# Recognizing a Nocardia three-helix bundle with a minibinder

A lone tryptophan lies amid the helical binding surface of the target, a three-helix bundle dimerization domain-containing protein from Nocardia, whose sequence here may represent just one domain. An 85-residue minibinder lays two helices against this surface. Every statement about binding below comes from a computed assessment of a modelled interface, so neither structures nor outcomes are measured.

Target sequence: MHSPVTSVRPTDLALDQAVALHAAAVRLEDEFDGLVADEAIEQSLRSAYEHVAEHATIDNFLPLLAERYTREWLYALVGQHSDRT

Starting binder and initial running best: MSEFERMALRALEQVRRRMREMRPENIEIGIQAHGLTEKQAAETVDKAIELLLEWFARQGVSVLESIDRKAKKRAKKLGISPANN

The two are predicted to dock like this:
């Protein structure tokens, strides 16, 4: 692997966001392995990020927020599923 | 309302409370790690919360169905009868 893919800026902005979202997806997929399908996680995270990013001016912060809140959402759903009677 | 719809609504309320609890920390992260002013970080966090709750509300049943399929597959693999149908 060489330098970041096709970034227009010198190093970081677009690559940071793409790398951050990919890393976040991998972390969530590992954390919820066997509990939530990878494609559901990826769709939830990508759509959440894109929805928020459309309205935001600070792109570097959004992948973190999307990951942290999606994590809590998945915990809540898994918890409700395990609590059903 | 279906069982999964009830579970998704409870999960949504749970994650809403968690997002509120996490708000000060996420604002501080925005300030310290992403160079935002307090106003910028707070606006970004609050907008993310608003948009993500809307997204989560729309997708909760679909994600629960994925979780349920995984749980049934795990029970089969372990030789345990799935939870009642």
């Amino acid at each position: 692997m060489h330098s970041p893919v096709t970034s227009v800026r010198p190093t970081d902005l677009a690559l940071d966001q793409a790398v951050a979202l990919h890393a976040a997806a991998v972390r969530l997929e590992d954390e919820f392995d066997g509990l939530v399908a990878d494609e559901a996680i990826e769709q939830s995270l990508r759509s959440a990020y894109e929805h928020v990013a459309e309205h935001a001016t600070i792109d570097n912060f959004l992948p973190l927020l999307a990951e942290r809140y999606t994590r809590e959402w998945l915990y809540a759903l898994v918890g409700q599923h395990s609590d059903r009677t | 309302m279906s069982e999964f719809e009830r579970m998704a609504l409870r999960a949504l309320e749970q994650v809403r409370r968690r997002m509120r609890e996490m708000r000060p920390e996420n604002i501080e992260i925005g300030i310290q790690a992403h160079g935002l002013t307090e106003k910028q970080a707070a606006e970004t966090v609050d907008k993310a919360i608003e948009l993500l709750l809307e997204w989560f509300a729309r997708q909760g049943v679909s994600v629960l169905e994925s979780i349920d399929r995984k749980a049934k597959k795990r029970a089969k693999k372990l030789g345990i009868s799935p939870a009642n149908n």

## 1. F56Y/K70A

Binder Phe56 rests against target Tyr69 and Trp73, and binder Lys70 against target Gly34, Leu35 and Ala37. Replacing both is predicted to be neutral. Tyr56 hydrogen-bonds to target Thr70 but leaves Tyr69, while Ala70 hardly reaches the target, so gains and losses may cancel. Like any design that merely ties, it is not carried forward.

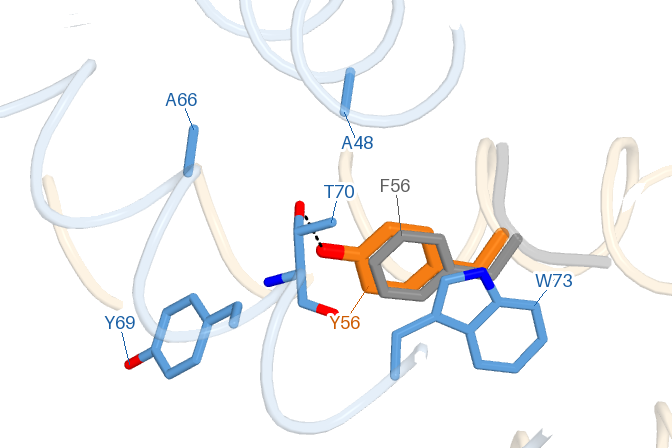
F56Y, with the old side chain gray, the new one orange, and target residues including Tyr69, Thr70 and Trp73 blue. Each close-up shows one of several predicted models, with close polar atoms joined by dashes; the text counts only contacts that most of the models share.

## 2. E25Y/L52I

Binder Glu25 forms a salt bridge with target Arg68, and binder Leu52 meets target Ala48, Val52 and Tyr69. Computed binding stays level. Ile52 keeps the same partners, as suits an isomer of leucine. Tyr25 finds no lasting contact, suggesting that the salt bridge is dispensable.

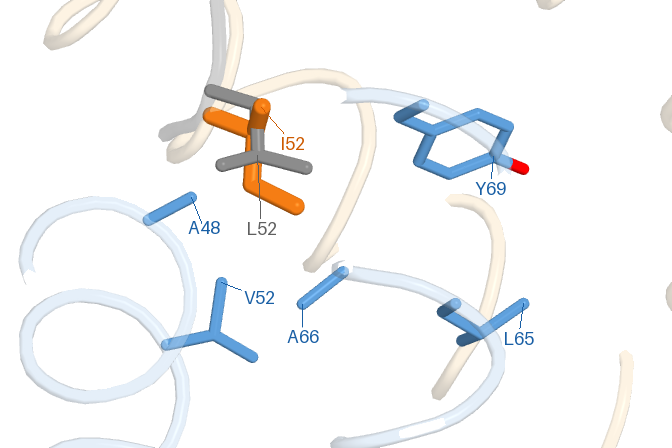
L52I beside target Ala48, Val52 and Tyr69.

## 3. R10S

In the binder's first helix, Arg10 lies along target Gln80 and hydrogen-bonds to it. Serine is predicted to be tolerated. It still touches Gln80 without the bond, which probably contributes little.

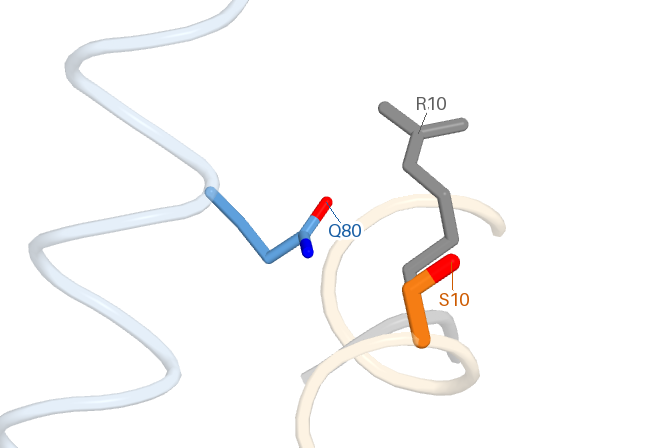
R10S next to target Gln80.

## 4. H34A/F56M

Two binder rings are replaced: His34, on target Phe61, and Phe56, on target Tyr69 and Trp73. The pair is predicted to be harmless. Both new side chains retain those partners, which may explain the tolerance.

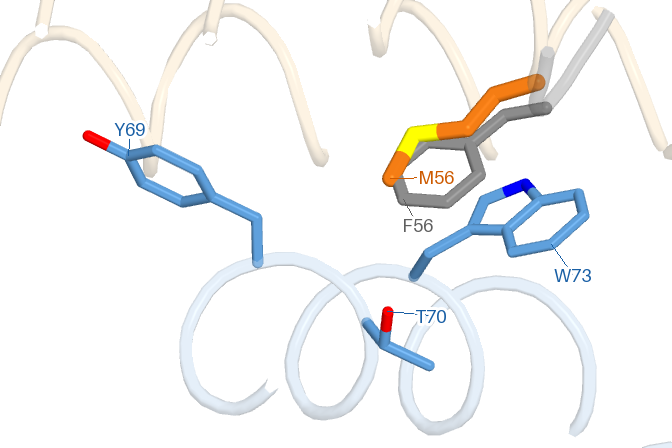
F56M with target Tyr69, Thr70 and Trp73.

## 5. L64V

Leu64, in the binder's second helix, leans on target Leu77. With valine, computed binding is essentially unchanged. Val64 touches target His81 instead, and binder Asp68 loses its salt bridge to target Arg84, so this end of the interface appears adaptable.

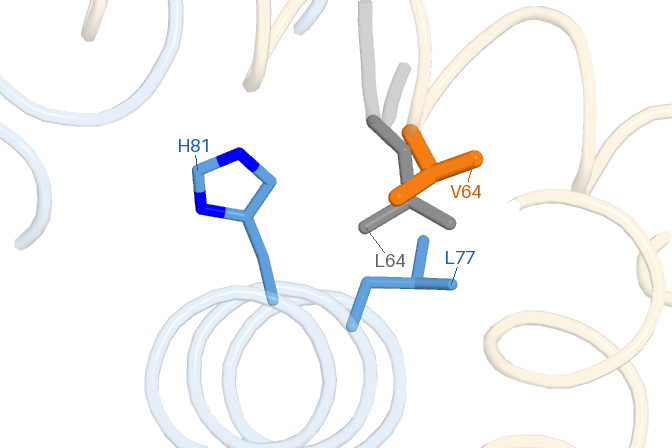
L64V near target Leu77 and His81.

## 6. M7K/H34S

Binder Met7 spans target Gln80, His81 and Arg84, while binder His34 meets target Phe61. These substitutions are predicted to be neutral. Lys7 stays on target Gln80 and hydrogen-bonds to the backbone of His81 and Asp83, whereas Ser34 only grazes the loop around Phe61. The new bonds may offset lost packing.

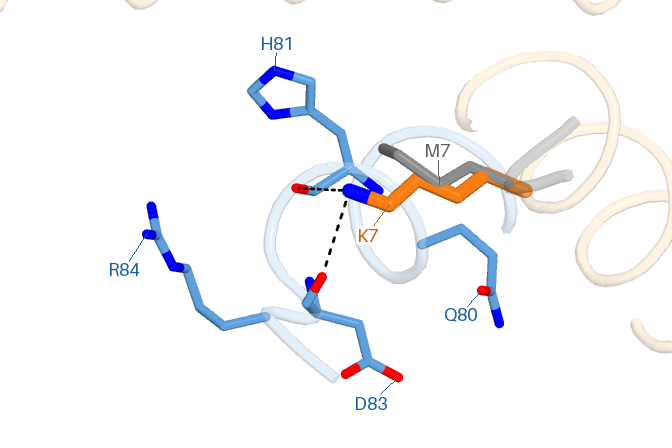
M7K among target Gln80, His81, Asp83 and Arg84.

## 7. M7K/W55A

Binder Met7, on target Gln80, His81 and Arg84, now changes together with binder Trp55, which covers target Ser47 and Ala48. The design is expected to bind about as well as the running best. Lys7 again bonds to the backbone of target His81, and Ala55 touches target Ala48 and His51. The bulk of the indole seems unnecessary.

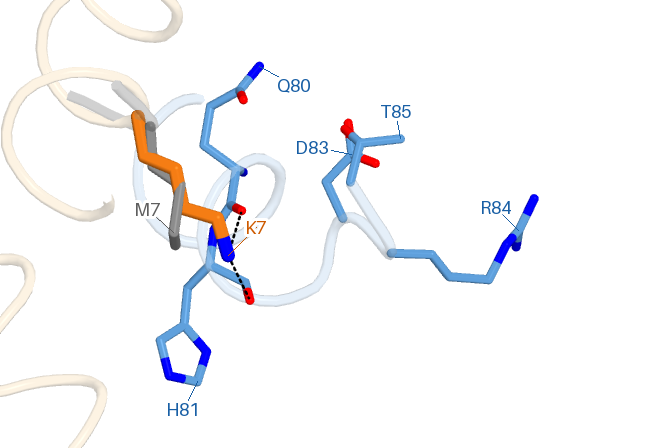
M7K facing target Gln80, His81 and Asp83 through Thr85.

## 8. R18K/I29W

Binder Arg18 makes a salt bridge with target Glu72, and binder Ile29 contacts target Leu64. Computed binding holds steady. Trp29 spreads over target Phe61, Leu64 and Arg68, while Lys18 touches Glu72 without the bridge. Either the effects balance or both are small.

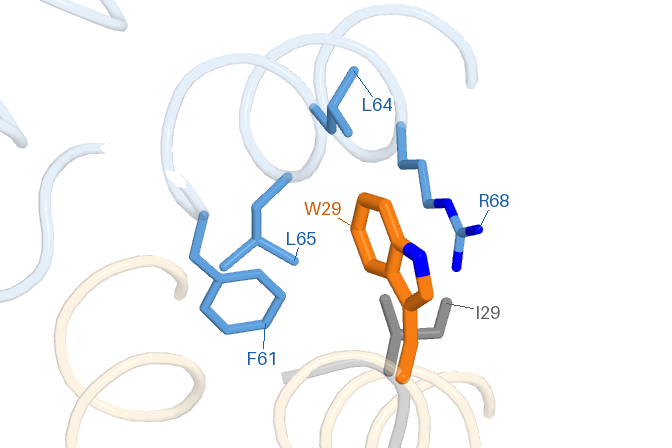
I29W against target Phe61, Leu64, Leu65 and Arg68.

## 9. V15G/L52Y

Binder Val15 sits on target Glu72 and Trp73, and binder Leu52 on target Ala48, Val52 and Tyr69. The combination is predicted to be tolerated, without gain. Tyr52 additionally reaches target Tyr49, Leu65 and Ala66 and hydrogen-bonds to the Leu62 backbone, but Gly15 gives up valine's packing. Glycine, a poor helix former, could be masking a benefit from the ring.

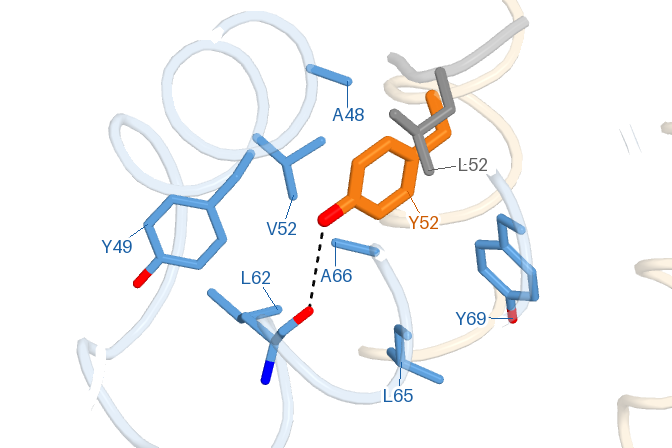
L52Y amid target Ala48, Tyr49, Val52, Leu62, Leu65, Ala66 and Tyr69.

## 10. L52F

Binder Leu52, between target Ala48, Val52 and Tyr69, now changes alone. This design is expected to be a stronger binder and becomes the running best. Phe52 keeps those neighbours and adds target Leu65 and Ala66, while nearby binder Trp55 gains a hydrogen bond to target Ser47. The ring probably fills the hydrophobic groove between the target's helices more completely than leucine or isoleucine does.

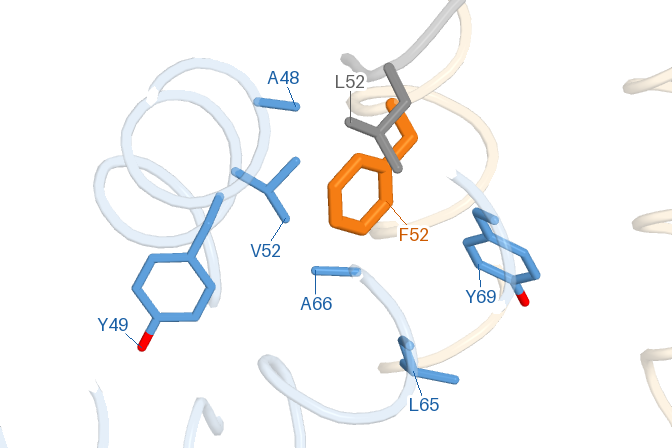
L52F amid target Ala48, Val52, Leu65, Ala66 and Tyr69.

## 11. W55L

In the running best, Trp55 contacts target Ser47, Ala48 and His51, hydrogen-bonding to the serine. Computed binding goes down with leucine, and the substitution is dropped. Leu55 loses both that bond and the His51 contact, so a purely nonpolar side chain may suit this partly polar patch poorly.

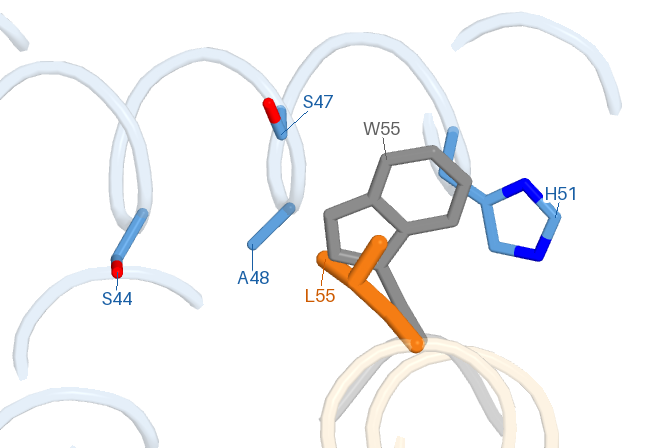
W55L beside target Ser44, Ser47, Ala48 and His51.

## 12. W55E/I80K

Binder Trp55, on target Ser47, Ala48 and His51, is replaced along with Ile80, a binder loop residue with no persistent target contact. The pair is predicted to be highly advantageous and joins L52F in the running best. Glu55 lies against the same patch, while Lys80 still has no steady partner. Binder Ala11 and Leu12 also settle onto target Trp73. Glutamate plausibly packs with its methylenes while offering its carboxylate to polar surroundings, although this design cannot apportion credit between the substitutions.

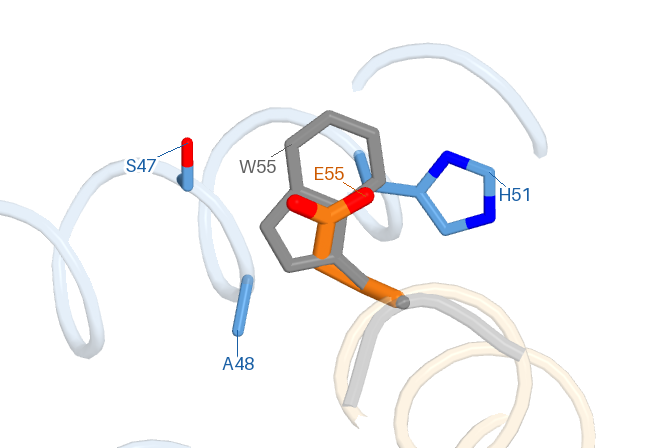
W55E against target Ser47, Ala48 and His51.

## 13. E55F

Phenylalanine replaces binder Glu55 opposite target Ser47, Ala48 and His51. Computed binding goes down sharply, so glutamate stays. The ring touches the same residues, but binder Arg58 loses its hydrogen bond to target His51. Glutamate may help hold that arginine in place from one helical turn away. Because binder Lys80 is retained, the comparison shows that position 55 matters in its own right.

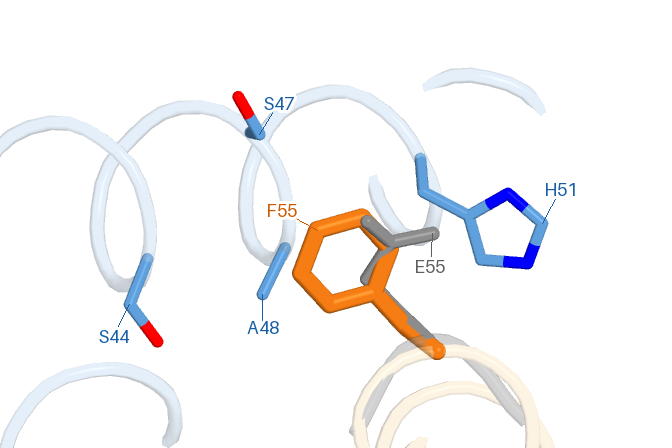
E55F with target Ser44, Ser47, Ala48 and His51.

## 14. A11I/R18K

Binder Ala11 nestles against target Trp73, Ala76 and Leu77, and binder Arg18 pairs with target Glu72. The result is expected to be a much weaker binder and is set aside. Ile11 trades target Trp73 for Gln80, binder Leu12 also leaves Trp73, and Lys18 loses the salt bridge. Since R18K is tolerated in design 8, crowding by isoleucine is the likelier cause, though neither substitution is tested alone.

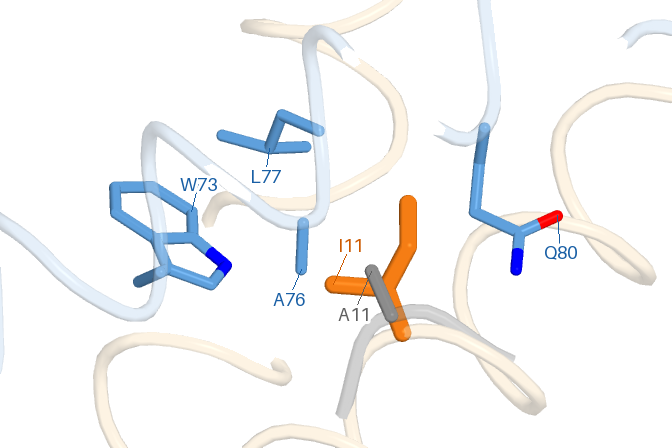
A11I near target Trp73, Ala76, Leu77 and Gln80.

## 15. R18A/R58K

Two binder arginines change: Arg18, salt-bridged to target Glu72, and Arg58, hydrogen-bonded to target His51. Their replacement is predicted to be deleterious and is not kept. Ala18 touches Glu72 but has no charge to pair with it, and Lys58 scarcely reaches His51. Either lost polar interaction could be responsible.

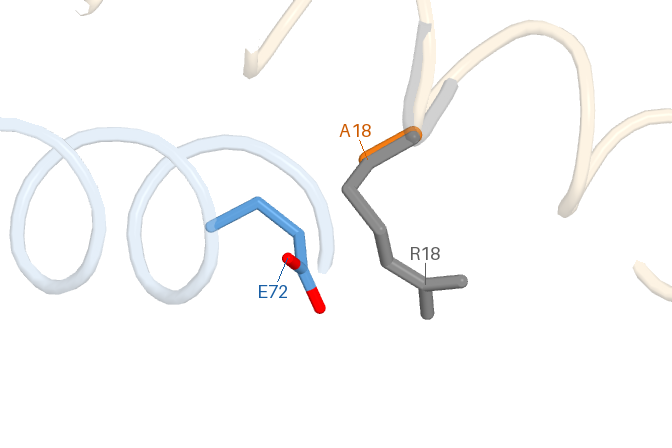
R18A opposite target Glu72.

## 16. F56Y

Binder Phe56 now rests on target Tyr69, Thr70 and Trp73. Adding a hydroxyl is predicted to be harmful, and phenylalanine remains. Tyr56 hydrogen-bonds to target Thr70, yet the bond from binder Arg58 to target His51 disappears. The new bonding may not repay that loss and the cost of stripping water from the hydroxyl. The tie in design 1, which includes K70A, suggests that the penalty depends on context.

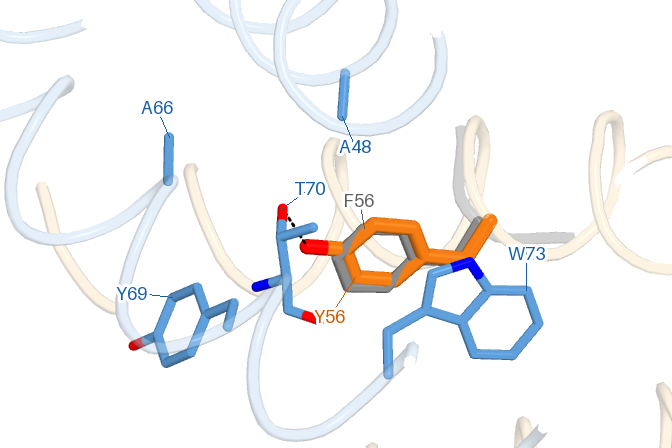
F56Y among target Ala48, Ala66, Tyr69, Thr70 and Trp73.

## 17. L51S/F56M

Binder Leu51 lies across target His51, Val52 and His55, and binder Phe56 across target Tyr69, Thr70 and Trp73. Together the substitutions are predicted to be severely damaging, leaving the running best unchanged. Ser51 no longer reaches target His55, and Met56 loses target Thr70. Thinner packing around binder Phe52 is a likely reason. The tolerance of F56M in design 4 points tentatively to the serine.

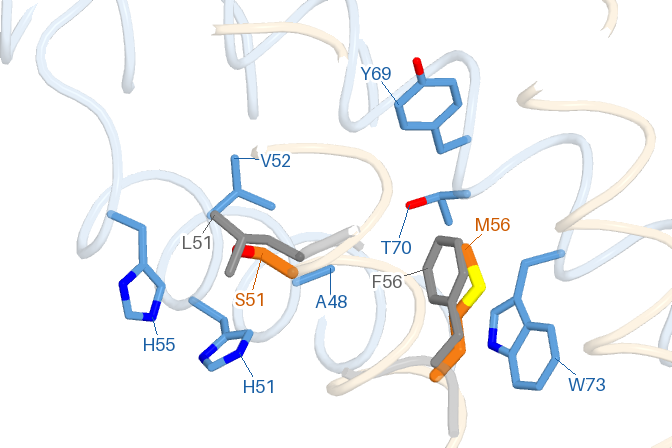
L51S/F56M with target His51, Val52, His55, Tyr69, Thr70 and Trp73.

## 18. H34S

At the end of the binder's first helix, His34 contacts target Asn60 and Phe61. Serine is predicted to be harmless, but brings no gain and is not adopted. It only brushes Phe61, which, alongside designs 4 and 6, implies that the histidine contributes little.

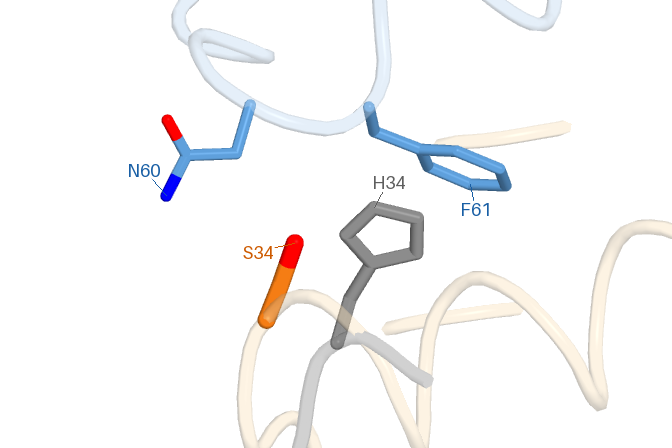
H34S beside target Asn60 and Phe61.

## 19. A8L/E55G

Binder Ala8 lies just within reach of target Trp73 and Leu77, while binder Glu55 meets target Ser47, Ala48 and His51. Computed binding goes down steeply, and the design is discarded. Leu8 gains packing against Trp73, but Gly55 all but loses its patch, and binder Arg58 no longer bonds to target His51. Losing glutamate probably dominates, in line with design 13, although the leucine may also contribute.

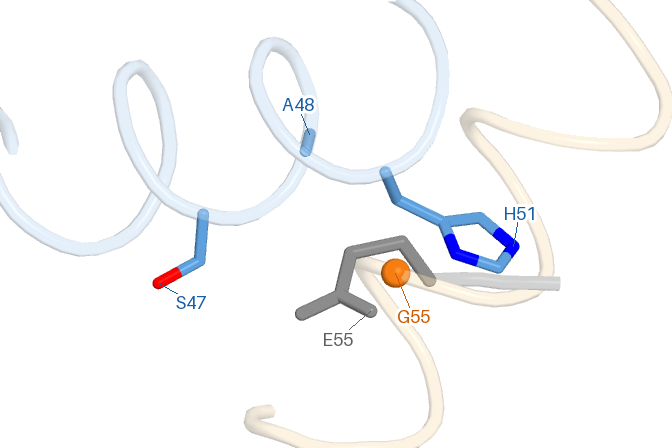
E55G facing target Ser47, Ala48 and His51.

## What the target wants from a binder

The overall best is design 12, which carries L52F/W55E/I80K. Its interface is modelled with confidence, and it is expected to be a much stronger binder than the start.

Final sequence: MSEFERMALRALEQVRRRMREMRPENIEIGIQAHGLTEKQAAETVDKAIELFLEEFARQGVSVLESIDRKAKKRAKKLGKSPANN

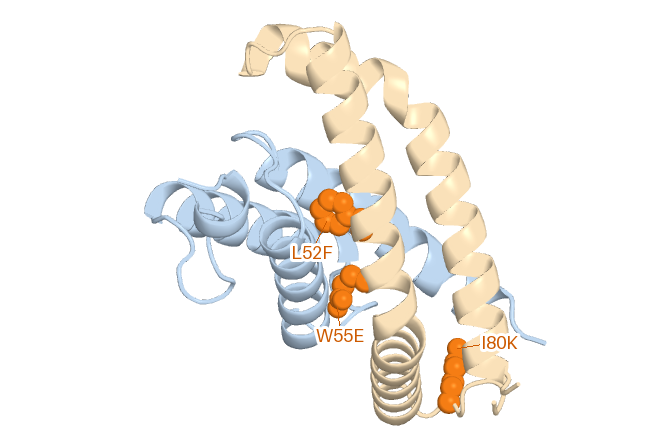
The final complex, with the target pale blue, the binder pale orange and side chains that differ from the start as orange spheres.

The predictions favor a hydrophobic centre on the binder's second helix. Phe52 occupies the groove lined by target Ala48, Val52, Leu65, Ala66 and Tyr69, flanked by binder Leu51 and Phe56. Beside this centre they favor glutamate at binder position 55, facing target Ser47 and His51. Paired substitutions suggest, less firmly, keeping binder position 11 small against target Trp73, and retaining binder Arg18 and Arg58 for target Glu72 and His51, respectively.

Binder positions 7, 10, 25, 29, 34, 64 and 70 appear permissive toward the substitutions tried. The predictions discourage leucine, phenylalanine and probably glycine at binder position 55, tyrosine at 56 in the final setting, and possibly a bulky residue at 11 or a small polar one at 51. They favor side chains that match the size and polarity of their patch, and an added hydrogen bond alone does not ensure better computed binding.